# Editing a minibinder against a Ruminococcus phage tail terminator protein

The target is a phage tail terminator protein from Ruminococcus, or possibly one domain of it. Its site consists of a strand rich in threonine and arginine, the adjoining sheet surface and nearby loops.

Target sequence: MMTNESVMAWLQTLPVRADNYYCGILDRKKEKSFGVYQLSRRKNETAIGGRDPTRTRTHGVSLLVHWNHSTRQTQNAAIALYEAIAAAGTAQVGSCRAVYFQMQQNEPIDVGTDDNGICEYVIEFVIYYEEETAWEQ

Starting minibinder, 82 residues: HNPGDQVFDMYRFVDEGIQYMFLVNDNGNYLPLRRDLRTGAPARPLTFDEFLAARARVIELAERDPSLRGTVEAAEIILRLQ

This is the structural model for those sequences.
Amino acid sequence: MMTNESVMAWLQTLPVRADNYYCGILDRKKEKSFGVYQLSRRKNETAIGGRDPTRTRTHGVSLLVHWNHSTRQTQNAAIALYEAIAAAGTAQVGSCRAVYFQMQQNEPIDVGTDDNGICEYVIEFVIYYEEETAWEQ
Amino acid sequence: HNPGDQVFDMYRFVDEGIQYMFLVNDNGNYLPLRRDLRTGAPARPLTFDEFLAARARVIELAERDPSLRGTVEAAEIILRLQ
């Protein structure tokens, strides 16, 4: 299954760069950071009813953009990152092959500033993926 | 429907350089997608009219390719759920 650590590594291949990347506790004093977290969800497991289908799984991501004290620069970074994810297409994410990036909103969500005055946005998306699997059994 | 961590069966076919992907599961979730292999553009959801055209095309292709029978069934499931 896809992990947030593999998503964090994949983010580092995008043309929009941060100085710091996290998939756990973020150092809130550091500017220009991306944090990768699990999207809040209800689990729905299904029985396989297909014939010769390829199994596809989803992985929900809540991505924190923790940028700087400029509202404008933070929004610009969040929009650029949003657009890079939406345009990613097919991508290798760790041992998984992502086939579709489903953005949960039409834009990054402004979530205000933290206690240090650093501006933040959230980008929520779901990755549809296949596991690459010569060793899955 | 909640698109969080779910499992789908994906049924796919290619026609004229376009890959179609019909995702369905037993919870009534579905997602018909297309990806243009010629341009490398990212996958996107089909419109309803595009889905109807893709369904008609895969029905035609399945007359000569039995491996597409499951894909035709997936299209019928999606149509009922629309």
């Amino acid at each position: 299954m896809m992990t947030n650590e593999s998503v964090m590594a994949w983010l580092q291949t995008l043309p929009v760069r941060a100085d710091n990347y996290y998939c756990g506790i973020l150092d809130r004093k550091k500017e220009k950071s991306f944090g990768v977290y699990q999207l809040s969800r209800r689990k729905n497991e299904t029985a396989i009813g297909g014939r010769d289908p390829t199994r596809t799984r989803t992985h929900g991501v809540s991505l924190l953009v923790h940028w700087n004290h400029s509202t404008r620069q933070t929004q610009n970074a969040a929009i650029a990152l949003y657009e890079a994810i939406a345009a990613a297409g097919t991508a290798q994410v760790g041992s998984c092959r992502a086939v579709y990036f489903q953005m949960q909103q039409n834009e990054p969500i402004d979530v205000g500033t933290d206690d240090n005055g650093i501006c933040e946005y959230v980008i929520e998306f779901v990755i549809y993926y296949e596991e690459e699997t010569a060793w899955e059994q | 429907h909640n698109p969080g961590d779910q499992v789908f069966d994906m049924y796919r076919f290619v026609d004229e350089g376009i890959q179609y992907m019909f995702l369905v599961n037993d919870n009534g979730n579905y997602l018909p997608l297309r990806r243009d292999l010629r341009t490398g553009a990212p996958a996107r959801p089909l419109t309803f009219d595009e889905f109807l055209a893709a369904r008609a095309r895969v029905i035609e292709l399945a007359e000569r390719d039995p491996s597409l029978r499951g894909t035709v069934e997936a299209a019928e499931i999606i149509l009922r759920l629309q």

The binder's first strand pairs with the target's backbone at T54, T56 and T58, while its second and third strands rest against target Y100 and Y128. All structures and binding effects described here are computational estimates and await testing in the laboratory. Each round edits the binder and is compared with the parent sequence, the best design up to that point.

## Round 1: F8L+A43D

Binder F8, in the first strand, pairs with the backbone of target T56 and packs against T58 and Y128. Loop residue A43 grazes target V99 and Y100. Predicted affinity decreases sharply, and no reliable complex emerges. Leucine may fill the space less well than the aromatic ring, or aspartate may be poorly tolerated beside nonpolar groups.

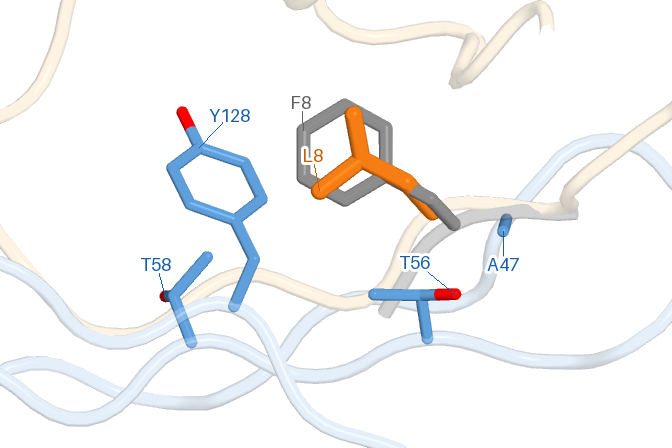
F8L near target T56, T58 and Y128, with the old side chain gray, the new one orange and target residues blue. Each close-up shows one of several predicted models, with close polar atoms joined by dashes; some don't hold up in repeat predictions, and the text doesn't count them.

## Round 2: G4K+E73S

Binder G4, in the N-terminal loop, lightly touches target R41 and T58, while E73 in the second helix has no stable contact. The variant is less likely to bind, by the model, and its placement is uncertain. Lysine may be repelled by target R41, although an effect of serine on the helix is also possible.

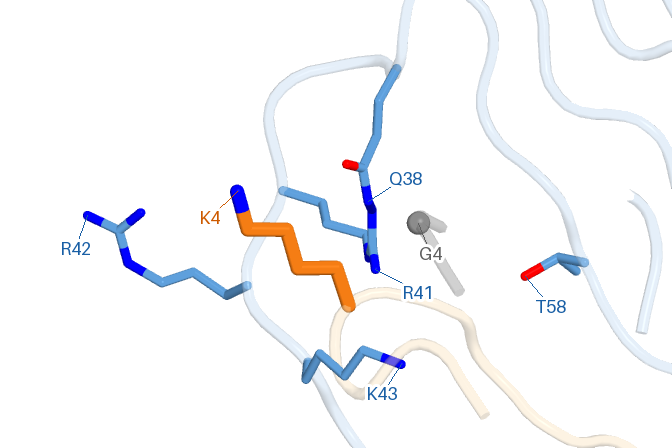
G4K laid onto the parent's pose, near target R41, R42, K43 and T58.

## Round 3: L23N+P45R

Binder L23, in the second strand, packs against target T56 and Y128, and loop residue P45 lies on target Y100. A large decrease in predicted affinity follows, with no dependable pose. Both edits put polar groups at nonpolar contacts, which probably disrupts packing on the tyrosines.

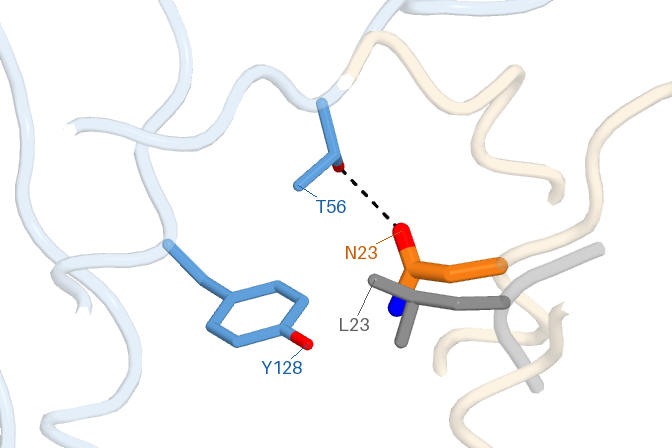
L23N beside target T56 and Y128.

## Round 4: N27H+L33P

Binder loop residue N27 brushes target N44, E45 and T46, and L33 in the third strand packs against target Y100. By the model, binding becomes much less likely, and the binder cannot be placed reliably. Proline is the stronger suspect because it lacks the backbone NH used in strand pairing.

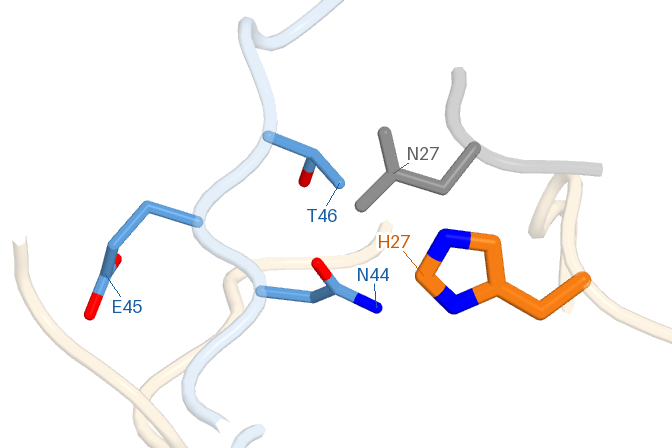
N27H superimposed on the parent's pose, near target N44, E45 and T46.

## Round 5: P3L+D5N

Binder P3, in the N-terminal loop, makes no lasting contact. D5, in the first strand, packs on target T58 and hydrogen bonds to the G60 backbone. Predicted affinity is essentially unchanged, and the parent sequence stays. L3 now packs on target R41, and both new residues hydrogen bond to T58 through their backbones, perhaps only offsetting the contacts D5 gives up.

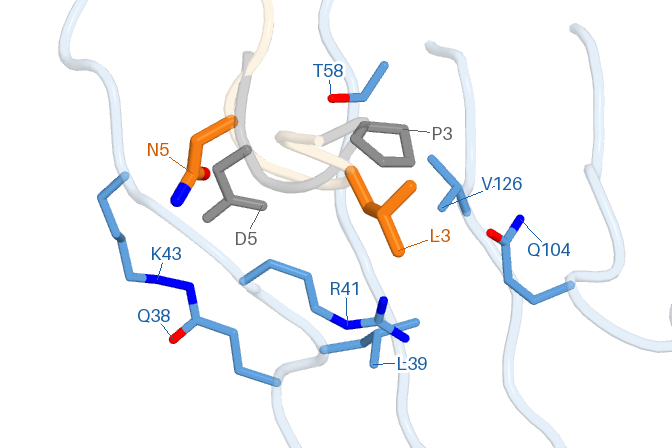
D5N and P3L near target L39, R41, T58 and V126.

## Round 6: Y11W+L33G

Binder Y11, in the first strand, rests on target P53, and L33 rests on target Y100. Predicted affinity decreases greatly, and the model settles on no clear arrangement. Glycine removes the side chain covering Y100 and tends to weaken strands, though the bulkier tryptophan may also contribute.

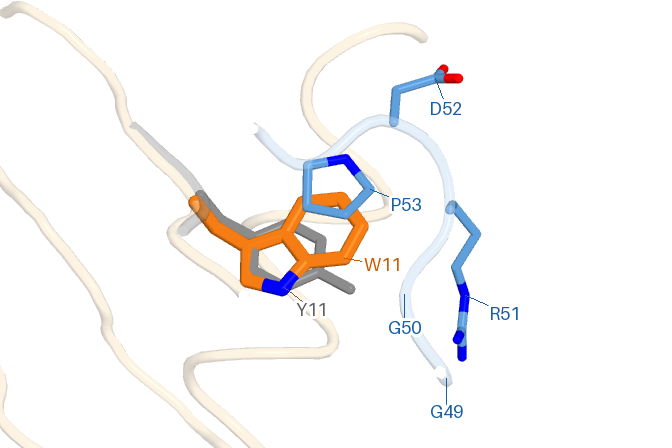
Y11W laid onto the parent's pose, beside the target loop from G49 to P53.

## Round 7: M10N+F48R

Binder M10, in the first strand, pairs with the backbone of target T54 and packs on T56. F48, in the first helix, has no steady contact. Predicted affinity increases greatly, and this variant becomes the parent sequence.

N10 keeps the backbone pairing, packs on target T54 and hydrogen bonds to T56. Binder N2 and D9 also gain packing on target L39 and R51, respectively. A small amide plausibly suits the threonine hydroxyls better than methionine does. R48 stays off the interface, but an indirect contribution cannot be excluded.

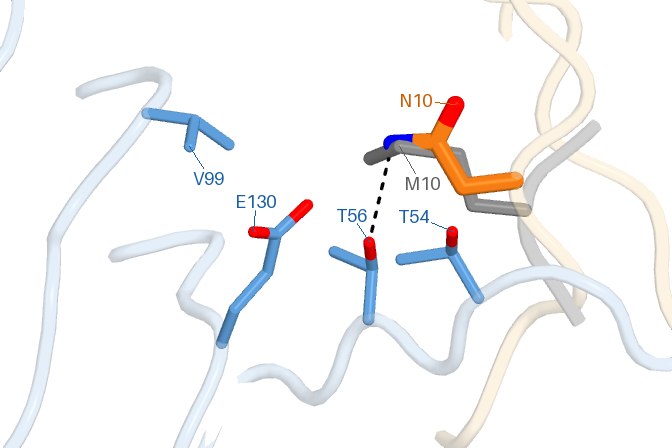
M10N among target T54, T56, V99 and E130.

## Round 8: H1S+V7E

Binder H1 grazes target Q104, and V7 in the first strand packs against target R55 and R57. The model rates this variant less likely to bind. E7 forms salt bridges with both arginines, but S1 has no stable contact, and the packing of binder N2 on target L39 and D9 on R51 disappears. These losses may outweigh the complementary charge and smaller gains elsewhere.

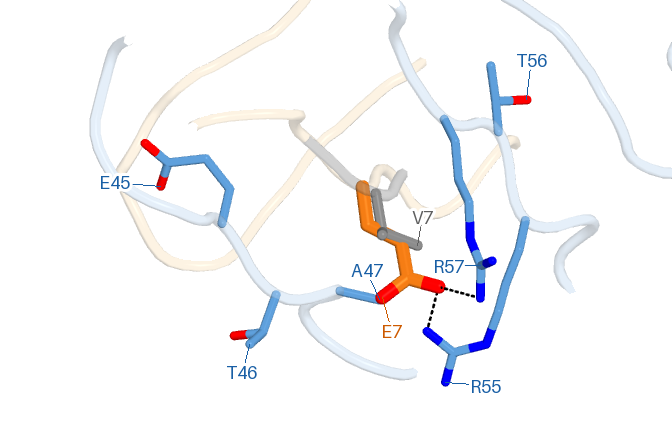
V7E beside target R55, T56 and R57.

## Round 9: P3L+G4A+V7E

Binder P3 skims target S40, G4 skims S40, R42, N44 and T58, and V7 packs on target R55 and R57. Predicted affinity increases, so all three edits are carried forward.

The pose shifts, and E7 again forms salt bridges with both arginines. The backbones of binder L3 and D5 hydrogen bond to target T58, A4 makes only light contacts, and N10 loses its pairing with target T54. Since V7E also appears in round 8, its value seems to depend on how the N-terminal segment sits.

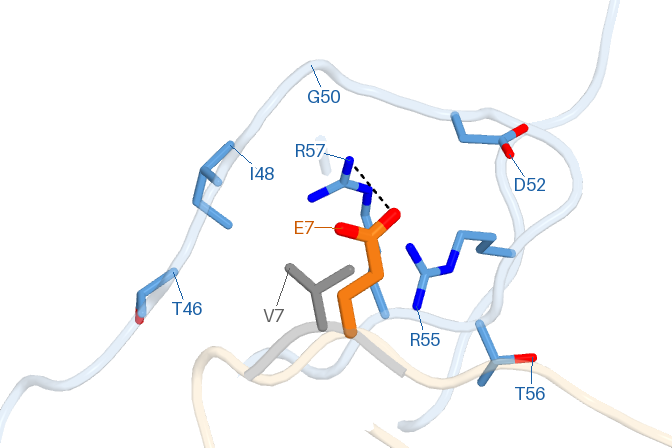
V7E with target R55, R57 and neighboring loop residues.

## Round 10: L3M+N27S

Binder L3 hydrogen bonds to target T58 through its backbone, and N27 now has no consistent contact. Predicted affinity decreases. M3 retains the hydrogen bond and S27 just reaches target E45, so the contacts do not explain the decline.

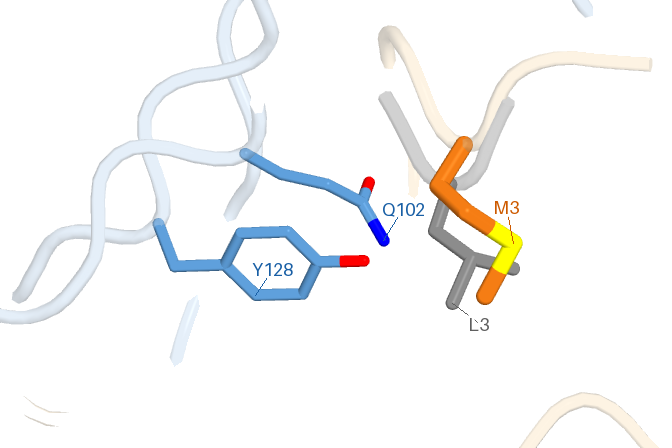
L3M with target Q102 and Y128.

## Round 11: A4P+R12H+R44E

Binder A4 sits loosely near target L39, R41 and T58. R12, in the first strand, forms a salt bridge with target E130, and loop residue R44 grazes target Y100. The variant is far less likely to bind, by the model, and yields no trustworthy pose. Histidine, shorter and mostly neutral, probably cannot sustain the salt bridge, but proline's rigidity or the charge reversal could also matter.

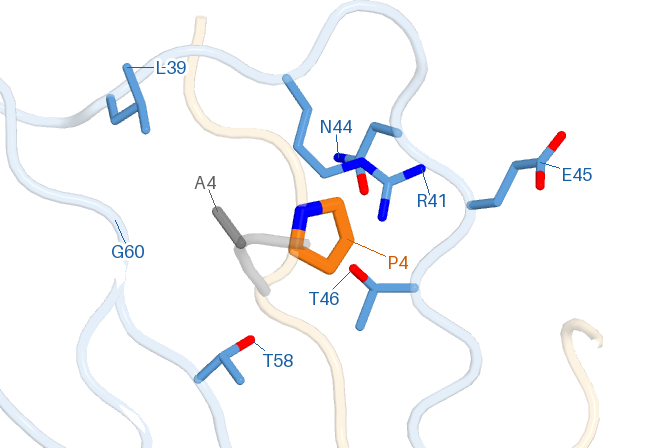
A4P superimposed on the parent's pose, near target L39, R41, T58 and G60.

## Round 12: L33N+P42F

Binder L33 packs on target Y100, and loop residue P42 fits against target A87 and G89. The decrease in predicted affinity is large, and the pose is unresolved. Phenylalanine may crowd those small residues. Proline, glycine and asparagine at position 33 all accompany the loss of a reliable pose, suggesting that leucine matters there, although none is tested alone.

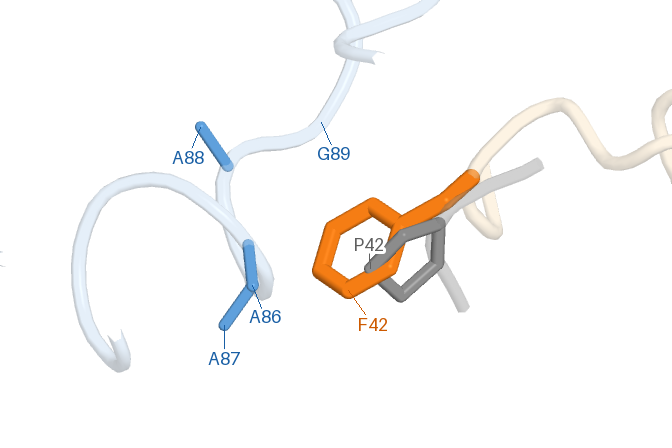
P42F beside target A86, A87, A88 and G89.

## Round 13: Q6G+L23Y

Binder Q6, in the first strand, makes backbone hydrogen bonds with target T58, and L23 packs against target T56 and Y128. Predicted affinity decreases steeply, leaving no credible complex. Glycine may loosen the paired strand. Together with round 3, the result also suggests that position 23 favors a nonpolar side chain of moderate size.

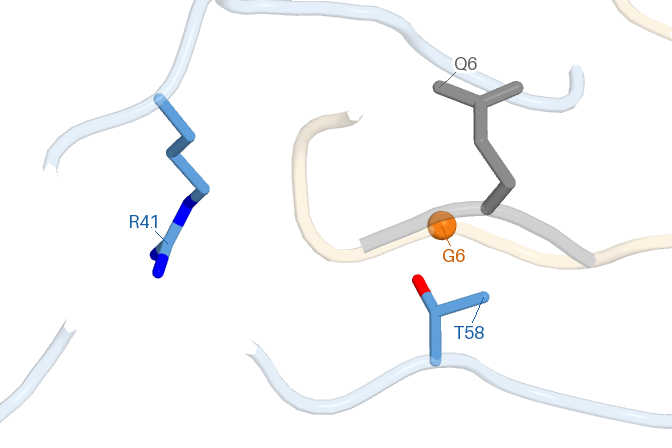
Q6G near target R41 and T58.

## Round 14: N27D+P42K+A43G

All three binder positions lie in loops: N27 has no steady contact, P42 packs on target A87 and G89, and A43 brushes target V99 and Y100. By the model, the variant is much less likely to bind.

In a shifted pose, K42 packs along target A86 to G89 and hydrogen bonds to the A86 backbone, while G43 pairs with the backbone of target V99. D27, however, lies close to the like-charged target E45. That repulsion, or greater flexibility in the loop, may outweigh the added contacts.

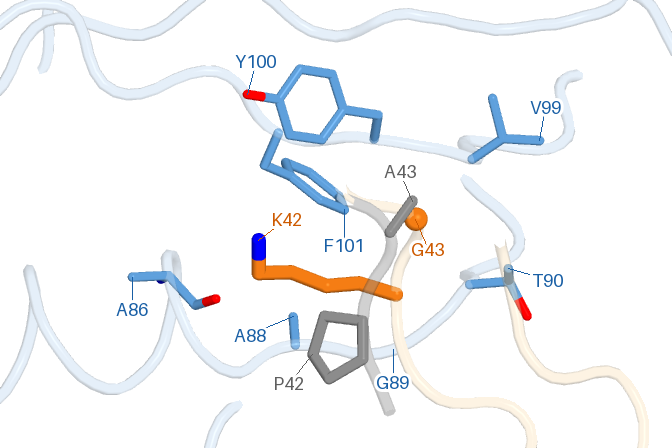
P42K and A43G near target A86, G89, V99 and Y100.

## Round 15: D5E+D9E+L31Y

Binder D5 packs on target R41 and pairs with T58, and D9 forms a salt bridge with target R55. L31, in the third strand, packs against target Y100 and Y128. Predicted affinity decreases by a wide margin, with no reliable placement. The edits preserve charge but enlarge each side chain, so crowding is plausible, especially beside the tyrosines.

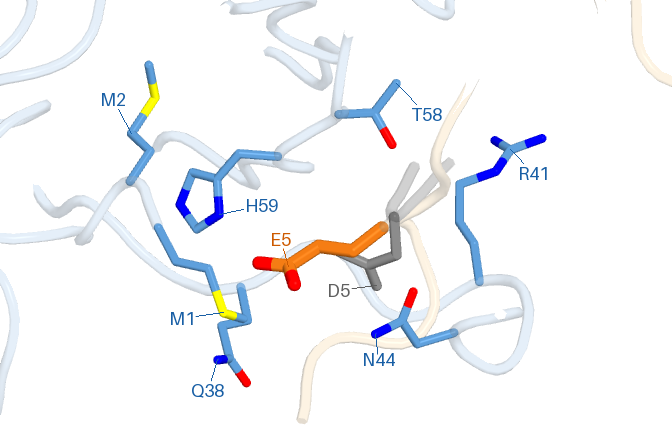
D5E near target Q38, R41, N44 and T58.

## Round 16: D5P+E7D

Binder D5 pairs with target T58 and packs on R41, while E7 forms salt bridges with target R55 and R57. Binding becomes less likely, by the model.

The pose moves, with P5 pairing with target R42 and packing on V126, and D7 forming salt bridges with R41 and R57. Binder N2 and L3 lose their earlier contacts. Proline's missing NH and aspartate's shorter reach may together favor a poorer alignment of the strand.

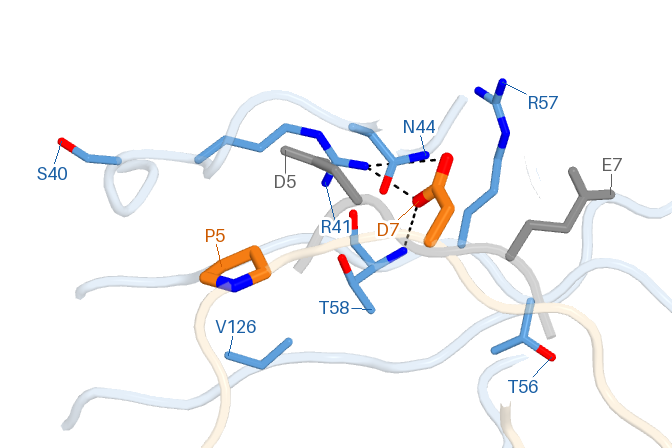
E7D and D5P near target R41, N44, R57, T58 and V126.

## Round 17: A4D+Q6D+N10M

Binder A4 lightly touches target L39, R41 and T58, Q6 pairs with target T58, and N10 hydrogen bonds to target T56. Predicted affinity decreases markedly, and no convincing pose remains. Restoring methionine removes the amide, consistent with a role for it in round 7, but aspartate is a poor strand former and could be equally responsible.

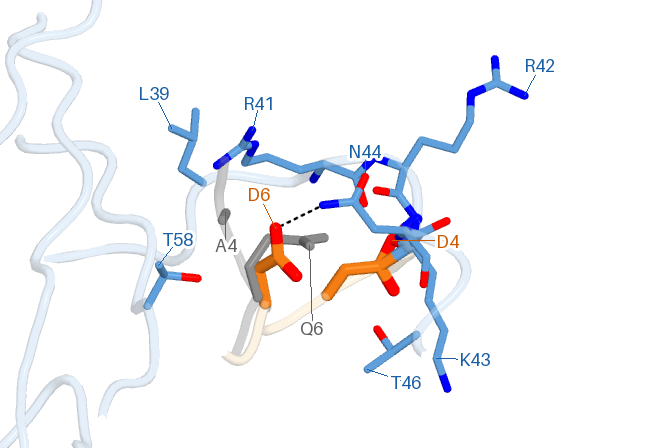
Q6D and A4D near target L39, R41, K43 and T58.

## Round 18: A4G+E7V+P45E

Binder A4 lies loosely against target R41 and T58, E7 forms salt bridges with target R55 and R57, and P45 packs on target Y100. The model finds this variant far less likely to bind.

The pose shifts, V7 retains only packing on target R57, and binder E45 merely grazes target Y100 and Q102. Binder N2 and L3 lose their contacts, though D9 and N10 gain hydrogen bonds. Undoing two edits from round 9 probably costs both the charge pairing and the seating of the N-terminal segment.

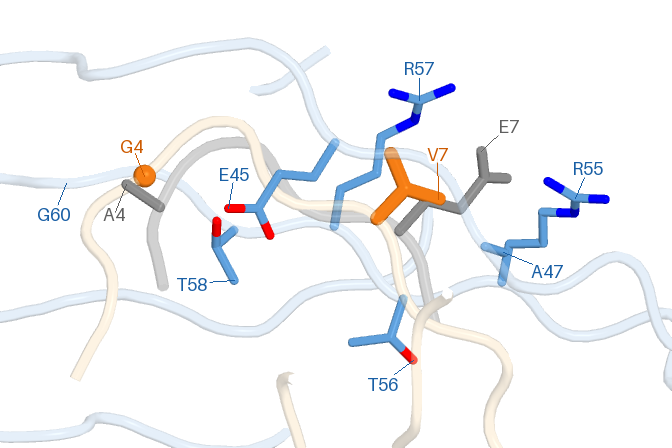
E7V and A4G near target R55, R57, T58 and G60.

## Round 19: D5N+P45E

Binder D5 packs on target R41 and pairs with T58, and P45 lies against target Y100. Predicted affinity increases, and both edits are kept.

N5 preserves the contacts of D5, and binder E45 hydrogen bonds to target Y100. Binder N10 regains backbone pairing with target T54, while D9 loses its salt bridge with target R55. The new hydrogen bonds may explain the gain. D5N appears in the neutral round 5 and P45E in the unfavorable round 18, so their effects seem to depend on the surrounding sequence.

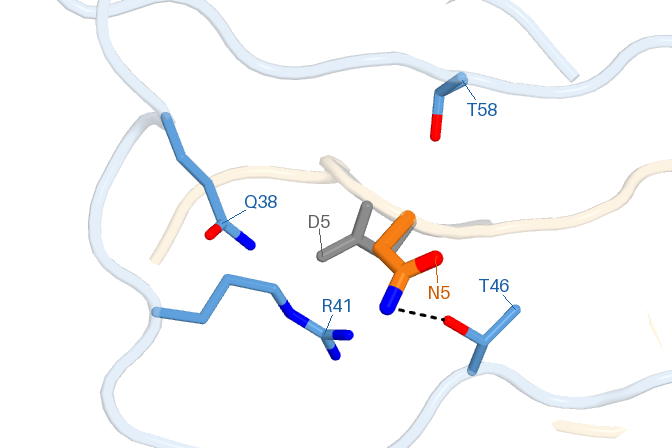
D5N near target Q38, R41, T46 and T58.

## The resulting design

The best design overall comes from round 19 and carries P3L+G4A+D5N+V7E+M10N+P45E+F48R. Its predicted affinity is much higher than that of the starting design, and its interface is modelled with confidence.

Final sequence: HNLANQEFDNYRFVDEGIQYMFLVNDNGNYLPLRRDLRTGAPARELTRDEFLAARARVIELAERDPSLRGTVEAAEIILRLQ

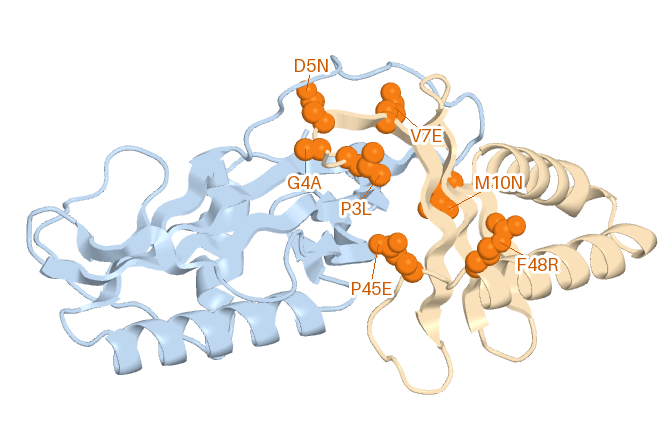
The final complex, with the target pale blue, the binder pale orange and side chains that differ from the start as orange spheres.

## What the target wants from a binder

The predictions favor a binder strand that pairs with target T54, T56 and T58, preceded by a segment lying along L39 to R41. Along that strand, they favor asparagine at binder position 5, glutamate at 7 facing target R55 and R57, asparagine at 10 beside the threonines, and arginine at 12 opposite target E130.

They also favor nonpolar cover for target Y100 and Y128, supplied by binder F8, L23, L31 and L33. Compact P42 suits target A87 and G89, and glutamate at binder position 45 can hydrogen bond to Y100.

Changes to avoid, by the model, include proline or glycine in the contacting strands, polar or bulkier replacements for those leucines, lysine near target R41 and an acidic residue near target E45. Because every round combines edits, these preferences are inferences, and an added contact does not by itself mean higher predicted affinity.